# Mutating a Minibinder Against an AraC Family Regulator

Our target is an AraC family transcriptional regulator from Bacteroidota.

Here is its sequence: MRDKVFYPSGVLSRYVKYYWTCAHDRDALEVMYPTGCVELCIDITDGATIRHRGSQSVPVPRLEVLGHWTIPTRATIKKGNTCLITRFQPFAGALFFPNPIAEFTNESIDLFDVLNKECSEFYNRLMEQPLLEQKVTVLEAFLVNRLERAQKNQEKIGLVEVLCHSISHQEDSFDMRRLAAETGFSVRYIQKLFQHYVGISPNSFHSVQRFNKSLQLVRSADMSLTNIAYECGYYDQAHFIREFKSYTGLTPSQLILQP

And here is the minibinder we start from: SKIEELKAMIREDIKKLDPVQAKIYKRFFEYVVETFNGNLDFLEDKYDNATSKKDKKKYQKNIDYRKDAFILILEQGLNIIRTVIKKQ

In silico complex, binder last:
């Protein structure tokens, strides 16, 4: 199987960024960086992926929910392993799972533990499909069903969407009081919405978004570290390196040298 | 169309916000419109290149569904803006 990207249909287009396959052509030990999104990861091969978190190593479940992450993990991945991954909008994961999304923060959750029998029926139907497009069709039917069961406050969802967009596009340093003034809502209300819909604080969300921008610039290798820090809105190079290391376990220079 | 009516209402109501708030809601509204147009362009390309009546019907159904979803997003955006206007 090859890497492939699929775009959401219908109502899912608001809540899902995209689906994609992640296929591995060799055994690997990979660092998994925070993405700023909740993800549903489905092992569509009989893989034996192992997640390493500090000194703990656990098998990755066949249906894995990754909440918002603010720390790195590593994974041992076997050649031939392929996952079908749903990447949700940052505010949208809360709508698809019955547990408060904040309980998934920095967690890898086995979806069988959350949904039980519904999950078994979904997984079996998905695995019966021979083509990736057909698997995505089954996946979308499952997600639509989950979304239909959700209690949706359209005003709150819309506001969290505005907030996520505003935070991701701030040019200056992040300031909760400024965000509140600019959007017309209180600091307390914004923090409550983020806990309910995103699962991390607005400040943490901003830091992860800033990190992801910096990661792209580090990987392109077109700018000095000082210029990257300035471009991404870090106070200085030392602040950038410290935050980068908190999310990756590596300095920017060490990440570039990684195989 | 309903989409164009909602866009026009949003543009008018953004003008009623103070300049700081107007900037944020305008930037978000433009993002939503650009995202919808990109998604629609993709589906229309698939429709135009489809050779069977079955495939054309499939892509037309998806186009219609995307337009309905966009109406909902625009209605939500309008309601948020009006809530902020009332707070001023």
């Amino acid at each position: 199987m090859r890497d492939k990207v699929f775009y959401p249909s219908g109502v899912l287009s608001r809540y899902v960024k995209y689906y994609w396959t992640c296929a591995h052509d060799r055994d690997a030990l990979e660092v998994m960086y925070p993405t700023g999104c909740v993800e549903l990861c489905i092992d569509i091969t009989d893989g034996a992926t192992i997640r390493h978190r500090g000194s703990q190593s656990v098998p990755v479940p066949r249906l894995e929910v990754l909440g918002h992450w603010t720390i790195p993990t590593r994974a041992t991945i076997k050649k031939g392993n392929t996952c079908l991954i749903t990447r949700f909008q940052p505010f949208a994961g809360a709508l698809f799972f019955p547990n408060p999304i904040a309980e998934f923060t920095n967690e890898s959750i086995d979806l069988f533990d959350v949904l039980n029998k519904e999950c078994s029926e979904f997984y079996n139907r998905l695995m019966e499909q021979p083509l990736l497009e057909q698997k995505v069709t089954v996946l979308e039917a499952f997600l639509v069903n989950r979304l239909e069961r959700a209690q949706k406050n359209q005003e709150k969802i819309g506001l969290v969407e505005v907030l996520c967009h505003s935070i991701s596009h701030q040019e200056d340093s992040f300031d909760m009081r400024r965000l509140a003034a600019e959007t017309g809502f209180s600091v307390r209300y914004i923090q409550k919405l983020f806990q309910h819909y995103v699962g991390i604080s607005p400040n943490s969300f901003h830091s992860v978004q800033r990190f992801n921008k910096s990661l792209q610039l580090v990987r392109s290798a077109d700018m000095s570290l000082t210029n990257i820090a300035y471009e991404c809105g870090y106070y200085d190079q030392a602040h950038f390196i410290r935050e980068f290391k908190s999310y990756t376990g590596l300095t920017p220079s060490q990440l570039i040298l990684q195989p | 169309s309903k989409i164009e009516e909602l866009k026009a209402m949003i543009r008018e109501d953004i003008k009623k916000l103070d300049p700081v708030q107007a900037k944020i809601y305008k930037r978000f509204f433009e993002y939503v419109v650009e995202t919808f147009n990109g998604n629609l362009d993709f589906l229309e390309d698939k429709y135009d290149n489809a050779t069977s009546k079955k495939d054309k019907k499939k892509y037309q159904k998806n186009i219609d569904y995307r337009k309905d979803a966009f109406i909902l997003i625009l209605e939500q955006g309008l309601n948020i803006i009006r809530t902020v206007i009332k707070k001023q």

Every structure and every verdict on binding that follows comes from computation, not from experiment.

## Round 1: Gln76Glu

We begin with Gln76Glu, in the binder's third helix, and it is predicted to be deleterious. Gln76 hydrogen-bonds to the target's Arg14 and Gln154; with glutamate, no reliable binding arrangement emerges. You might expect an acid to suit the arginine, but glutamate loses the amide's ability to donate hydrogen bonds, which may matter here. The starting design remains our template, the best design so far.

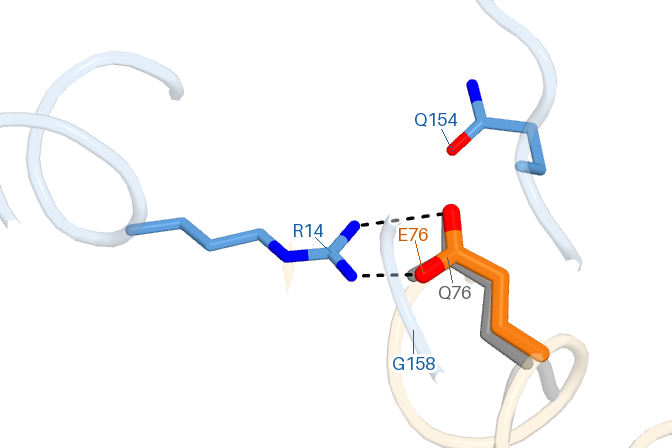
Gln76Glu is shown with the old side chain in gray, the new one in orange, and the target's Arg14, Gln154 and Gly158 in blue. Here and below, any dashes link polar atoms that lie close in one sampled model; a bond that most other predictions lack is treated as absent in the text.

## Round 2: Gln21Ala + Ile24Leu

Over on helix 2, Gln21Ala + Ile24Leu is computed to be strongly unfavorable. Both original residues rest against the target's Glu182, and Gln21 also hydrogen-bonds to the backbone of target Ala181. Alanine cannot keep that bond, and leucine branches differently from isoleucine. The variant's placement is uncertain, and this round cannot separate the two effects.

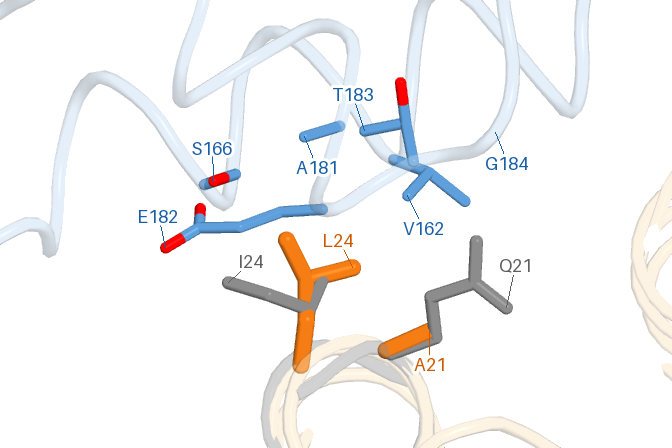
Here are Gln21Ala + Ile24Leu, with target residues including Ala181 and Glu182.

## Round 3: Phe28Gln + Thr83Arg

The next variant, Phe28Gln + Thr83Arg, is predicted to bind far worse. In the template, Phe28 lays its ring against Glu161, Val162 and His165 on a target helix, while Thr83 hydrogen-bonds to target Glu155 and touches Phe185. Losing the ring, crowding in a long arginine, or both could explain why no convincing complex appears.

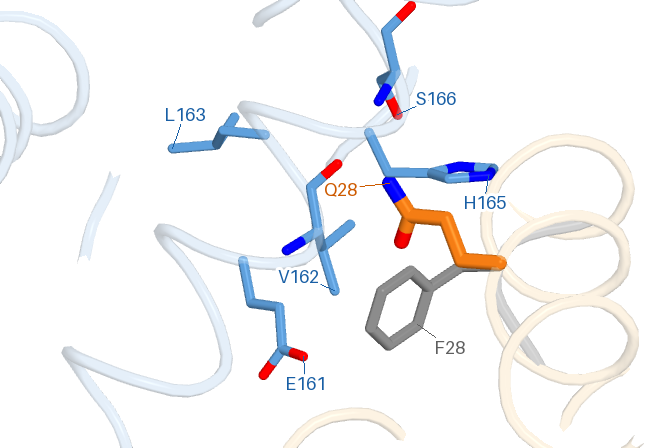
Phe28Gln is overlaid on the template's pose, beside target Glu161, Val162 and His165.

## Round 4: Tyr25Glu

Now take Tyr25Glu, in helix 2: it is predicted to be highly deleterious. The tyrosine does two jobs, nestling against the target's Val162 and Thr183 and hydrogen-bonding to the backbone of that threonine. The variant has no dependable pose. A shorter, charged side chain is probably a poor substitute for both the ring and its hydroxyl.

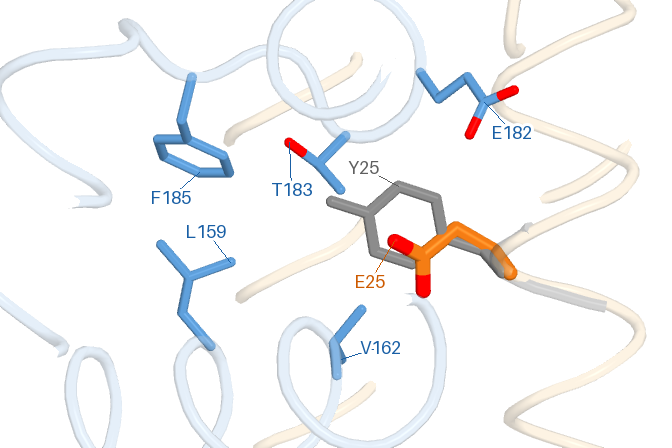
Tyr25Glu is superimposed on the template's pose, with target Val162, Thr183 and Phe185.

## Round 5: Phe28Ser + Ile73Asp

With Phe28Ser + Ile73Asp, the design is predicted to bind much worse, and its position on the target is unresolved. Serine is too small to cover the surface that Phe28 occupies. Ile73, on helix 3, leans against the target's Arg14, and any attraction between aspartate and that arginine apparently fails to offset the losses. Either mutation could be responsible.

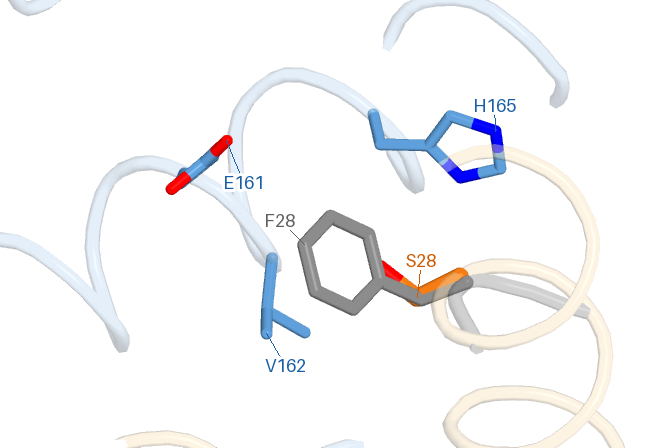
Phe28Ser is placed on the template's pose, facing target Glu161, Val162 and His165.

## Round 6: Arg27Val + Tyr31His

Arg27Val + Tyr31His, both in helix 2, is computed to be unfavorable. Arg27 only grazes the target's His165, Ser166 and His169, whereas Tyr31 sits against His165. Both replacements are smaller and might leave that histidine less covered, though we have no trustworthy pose to confirm it.

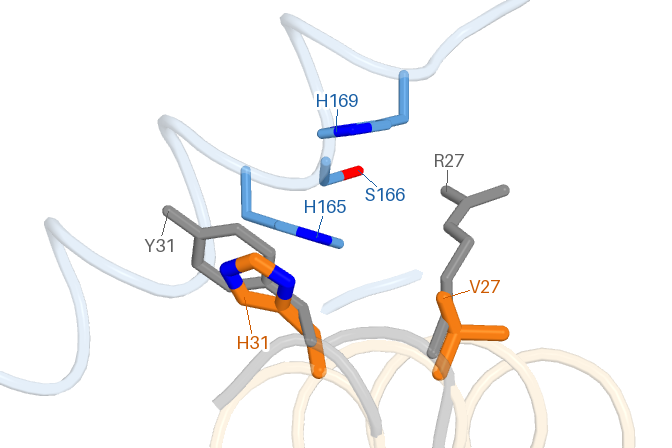
Arg27Val + Tyr31His appears alongside target His165, Ser166 and His169.

## Round 7: Arg66Gly + Gln76Arg

Back on helix 3, Arg66Gly + Gln76Arg is predicted to be deleterious. Arg66 reaches toward the target's N-terminal region, hydrogen-bonding to the Pro8 backbone and touching Ser13. Glycine removes that side chain and tends to loosen helices, while arginine at 76 would bring positive charge near target Arg14. Both are plausible costs, but the variant cannot be placed reliably.

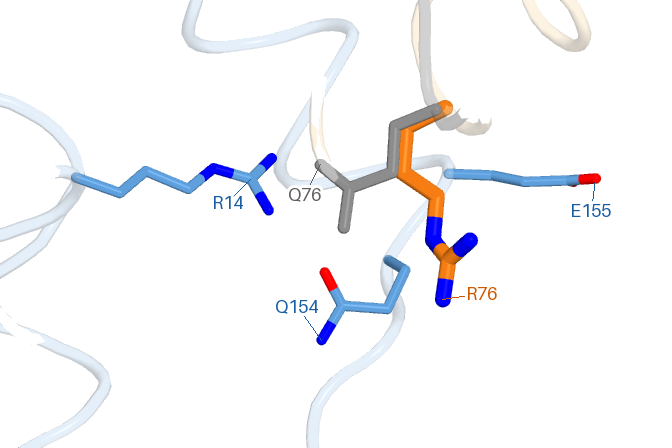
This view shows Gln76Arg with target Arg14, Gln154 and Glu155.

## Round 8: Val32Lys

Next comes Val32Lys, in helix 2, which is predicted to be beneficial. Valine has no consistent contact with the target, but lysine forms a salt bridge with the target's Glu161. The likely advantage is reach combined with charge: a long, positive side chain finds an acid at the edge of the patch under the binder's Phe28. We carry Lys32 forward in a new template.

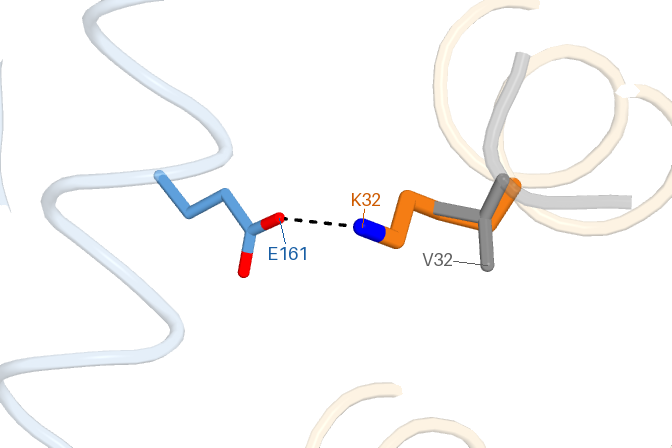
Val32Lys is shown opposite the target's Glu161.

## Round 9: Ile24Asn + Ala69Ser

Add Ile24Asn + Ala69Ser, and the design is predicted to bind better. Like isoleucine, Asn24 lies against the target's Glu182, but it also hydrogen-bonds to that residue's backbone and to target Ser166. Nearby, the binder's Arg27 now settles against target His165 and His169. Position 69 makes no lasting contact before or after, so the contacts point toward Asn24, without isolating it. Both mutations join the template.

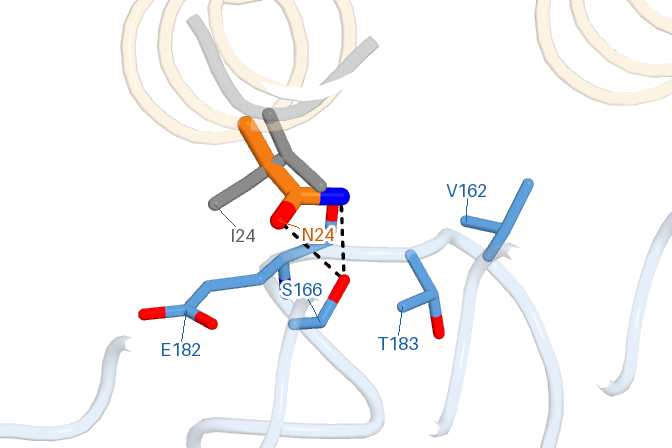
Ile24Asn sits among target Val162, Ser166, Glu182 and Thr183.

## Round 10: Arg66Lys

Arg66Lys is predicted to be neutral. In the current template, Arg66 only brushes the target's Pro8 and Ser13. Lysine keeps the positive charge and hydrogen-bonds to Ser13, so notice that a new bond in a model need not bring an overall gain. We keep the arginine.

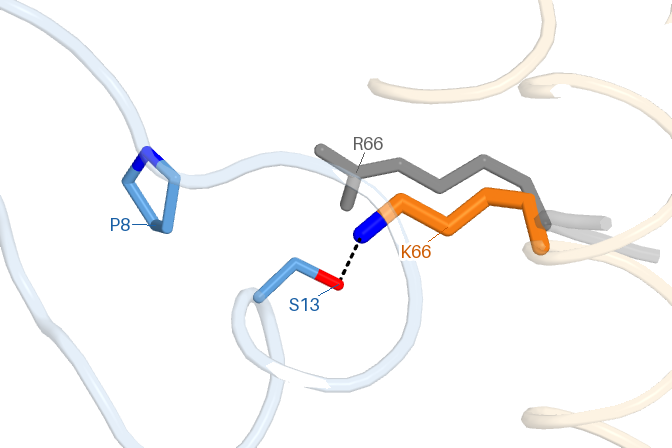
Arg66Lys is drawn with target Pro8 and Ser13.

## Round 11: Tyr25Thr + Arg27Ser

The pair Tyr25Thr + Arg27Ser is computed to be very unfavorable, with no well-defined complex. Threonine has a hydroxyl, but probably lacks the reach and surface that Tyr25 offers to target Val162 and Thr183. Serine, meanwhile, replaces the long arginine lying against target His165 and His169. Round 4 makes us suspect the lost tyrosine, although two things have changed.

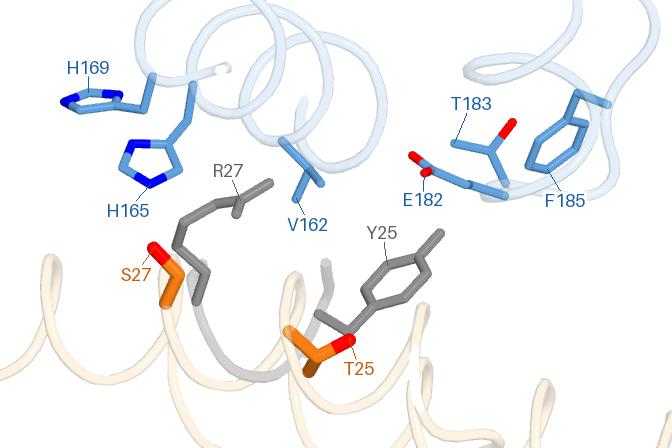
Tyr25Thr + Arg27Ser is shown with target residues including Val162, His165, His169 and Thr183.

## Round 12: Val84Lys

Near the end of helix 3, Val84Lys is predicted to be severely deleterious. Val84 presses against Phe185 in a target loop, and the lysine variant finds no settled pose. Compare round 8, where the same substitution meets an acid. Here it replaces a hydrophobic contact with an aromatic ring, presumably a poor setting for the extra length and charge.

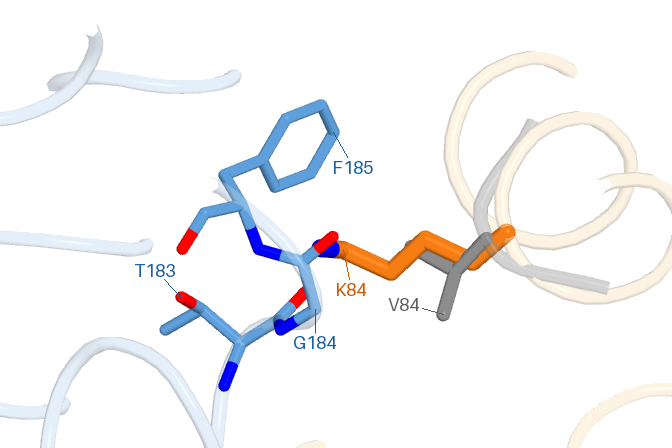
Val84Lys is overlaid on the template's pose, next to target Thr183, Gly184 and Phe185.

## Round 13: Asn24Leu + Arg27Ser

For Asn24Leu + Arg27Ser, predicted binding is about unchanged. Leu24 gives up the asparagine's hydrogen bonds but fits against target Ser166, Glu182 and Thr183. Ser27 trades the arginine's packing for a hydrogen bond to target His165, and the backbone of the binder's Phe28 bonds to that histidine too. Gains and losses seem to balance, and the template stays.

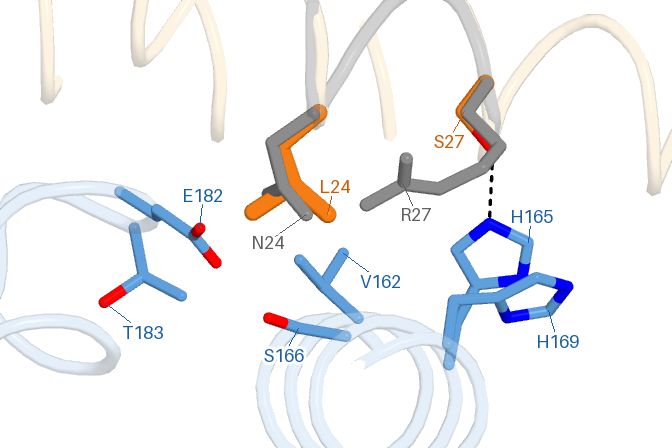
Here is Asn24Leu + Arg27Ser, with target residues including Ser166, His165, Glu182 and Thr183.

## Round 14: Arg27Ser

On its own, Arg27Ser is predicted to be neutral, so Arg27 stays. Where arginine rests on target His165 and His169, serine hydrogen-bonds to His165 through both side chain and backbone.

This helps us read earlier rounds. The large loss in round 11 now points to Tyr25Thr. Leucine also looks about as good as asparagine at 24, at least alongside Ser27, which casts suspicion on Gln21Ala in round 2, though that template differs.

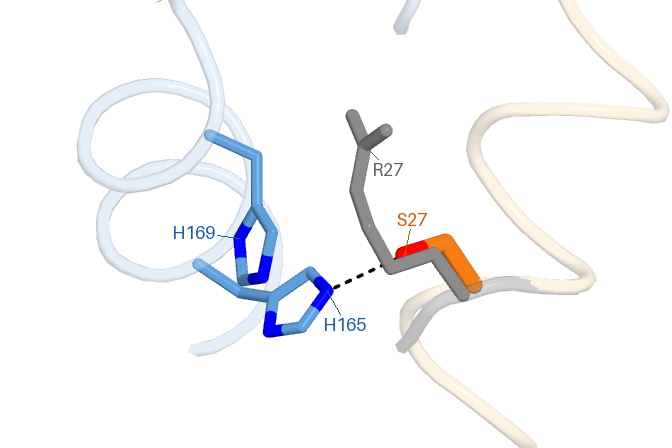
Arg27Ser appears with the target's His165 and His169.

## Round 15: Phe28Arg

Phe28Arg gives a design predicted to bind far worse, with no reliable placement. Arginine is large and could in principle pair with target Glu161, but it apparently cannot replace a nonpolar ring lying across Glu161, Val162 and His165. Unlike rounds 3 and 5, this one ties the loss to position 28 alone.

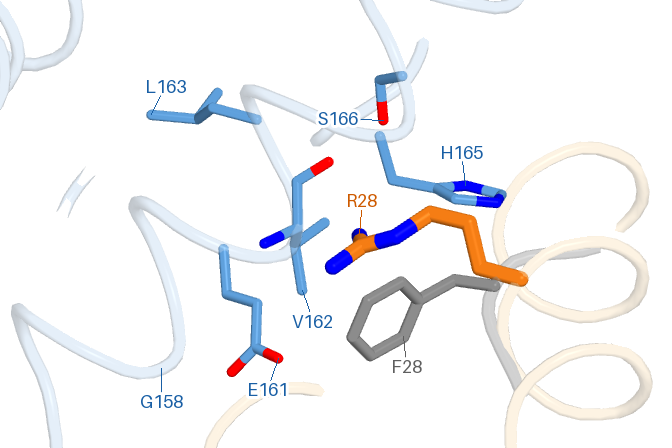
Phe28Arg is superimposed on the template's pose, near target Glu161, Val162 and His165.

## Round 16: Tyr65Asp + Gly77Leu

In helix 3, Tyr65Asp + Gly77Leu is computed to be favorable. Tyr65 contacts the target's Gly10 and Val11, while Asp65 keeps only Gly10. Leu77 just reaches target Val162, where glycine had no steady partner. Elsewhere, the binder's Asn62 now meets target Ser9, Arg66 hydrogen-bonds to target Ser13, and Gln76 rests on target Gly158.

The mutated residues' own contacts hardly explain the gain. Leucine may stabilize the helix, or the helix may seat differently, but neither mutation can take sole credit. We keep both.

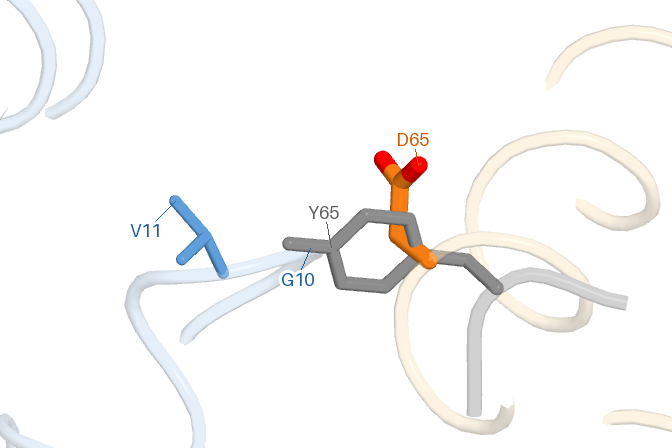
Tyr65Asp is shown beside target Gly10 and Val11.

## What this target wants from a binder

Our best design is the one from round 16, carrying Ile24Asn + Val32Lys + Tyr65Asp + Ala69Ser + Gly77Leu. It is predicted to bind far better than the start, with a confidently modelled interface.

Its sequence is: SKIEELKAMIREDIKKLDPVQAKNYKRFFEYKVETFNGNLDFLEDKYDNATSKKDKKKYQKNIDDRKDSFILILEQLLNIIRTVIKKQ

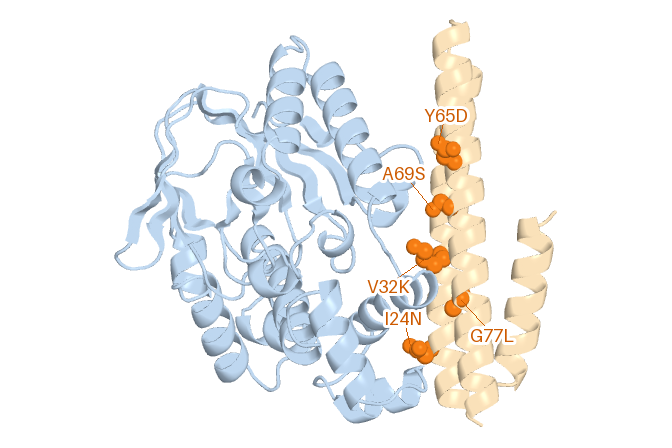
The whole final complex shows the target in pale blue and the binder in pale orange, with side chains that differ from the start as orange spheres.

So what do the predictions favor? On the binder's helix 2, they favor aromatic rings at 25 and 28, covering the target's Val162 and its neighbors. Around that core, they favor keeping Gln21 for the target's Ala181 backbone and Tyr31 for its His165, though both are tested only in pairs, and placing lysine at 32 to meet its Glu161. There is more freedom at 27, where arginine or serine serves, and at 24, where leucine can match asparagine alongside Ser27.

On helix 3, they favor a compact hydrophobic residue at 84 against the target's Phe185, and a neutral amide at 76 for its Arg14 and Gln154. The binder's Ile73 and Ile80 supply further modelled packing, and position 66 accepts arginine or lysine. Asp65 and Leu77 are supported only together, and Ser69 only in combination.

What they disfavor is trading away the central rings, putting lysine at 84, or turning Gln76 into an acid. Added charge has its clearest predicted benefit at the rim, where it reaches an opposite charge and leaves the core intact.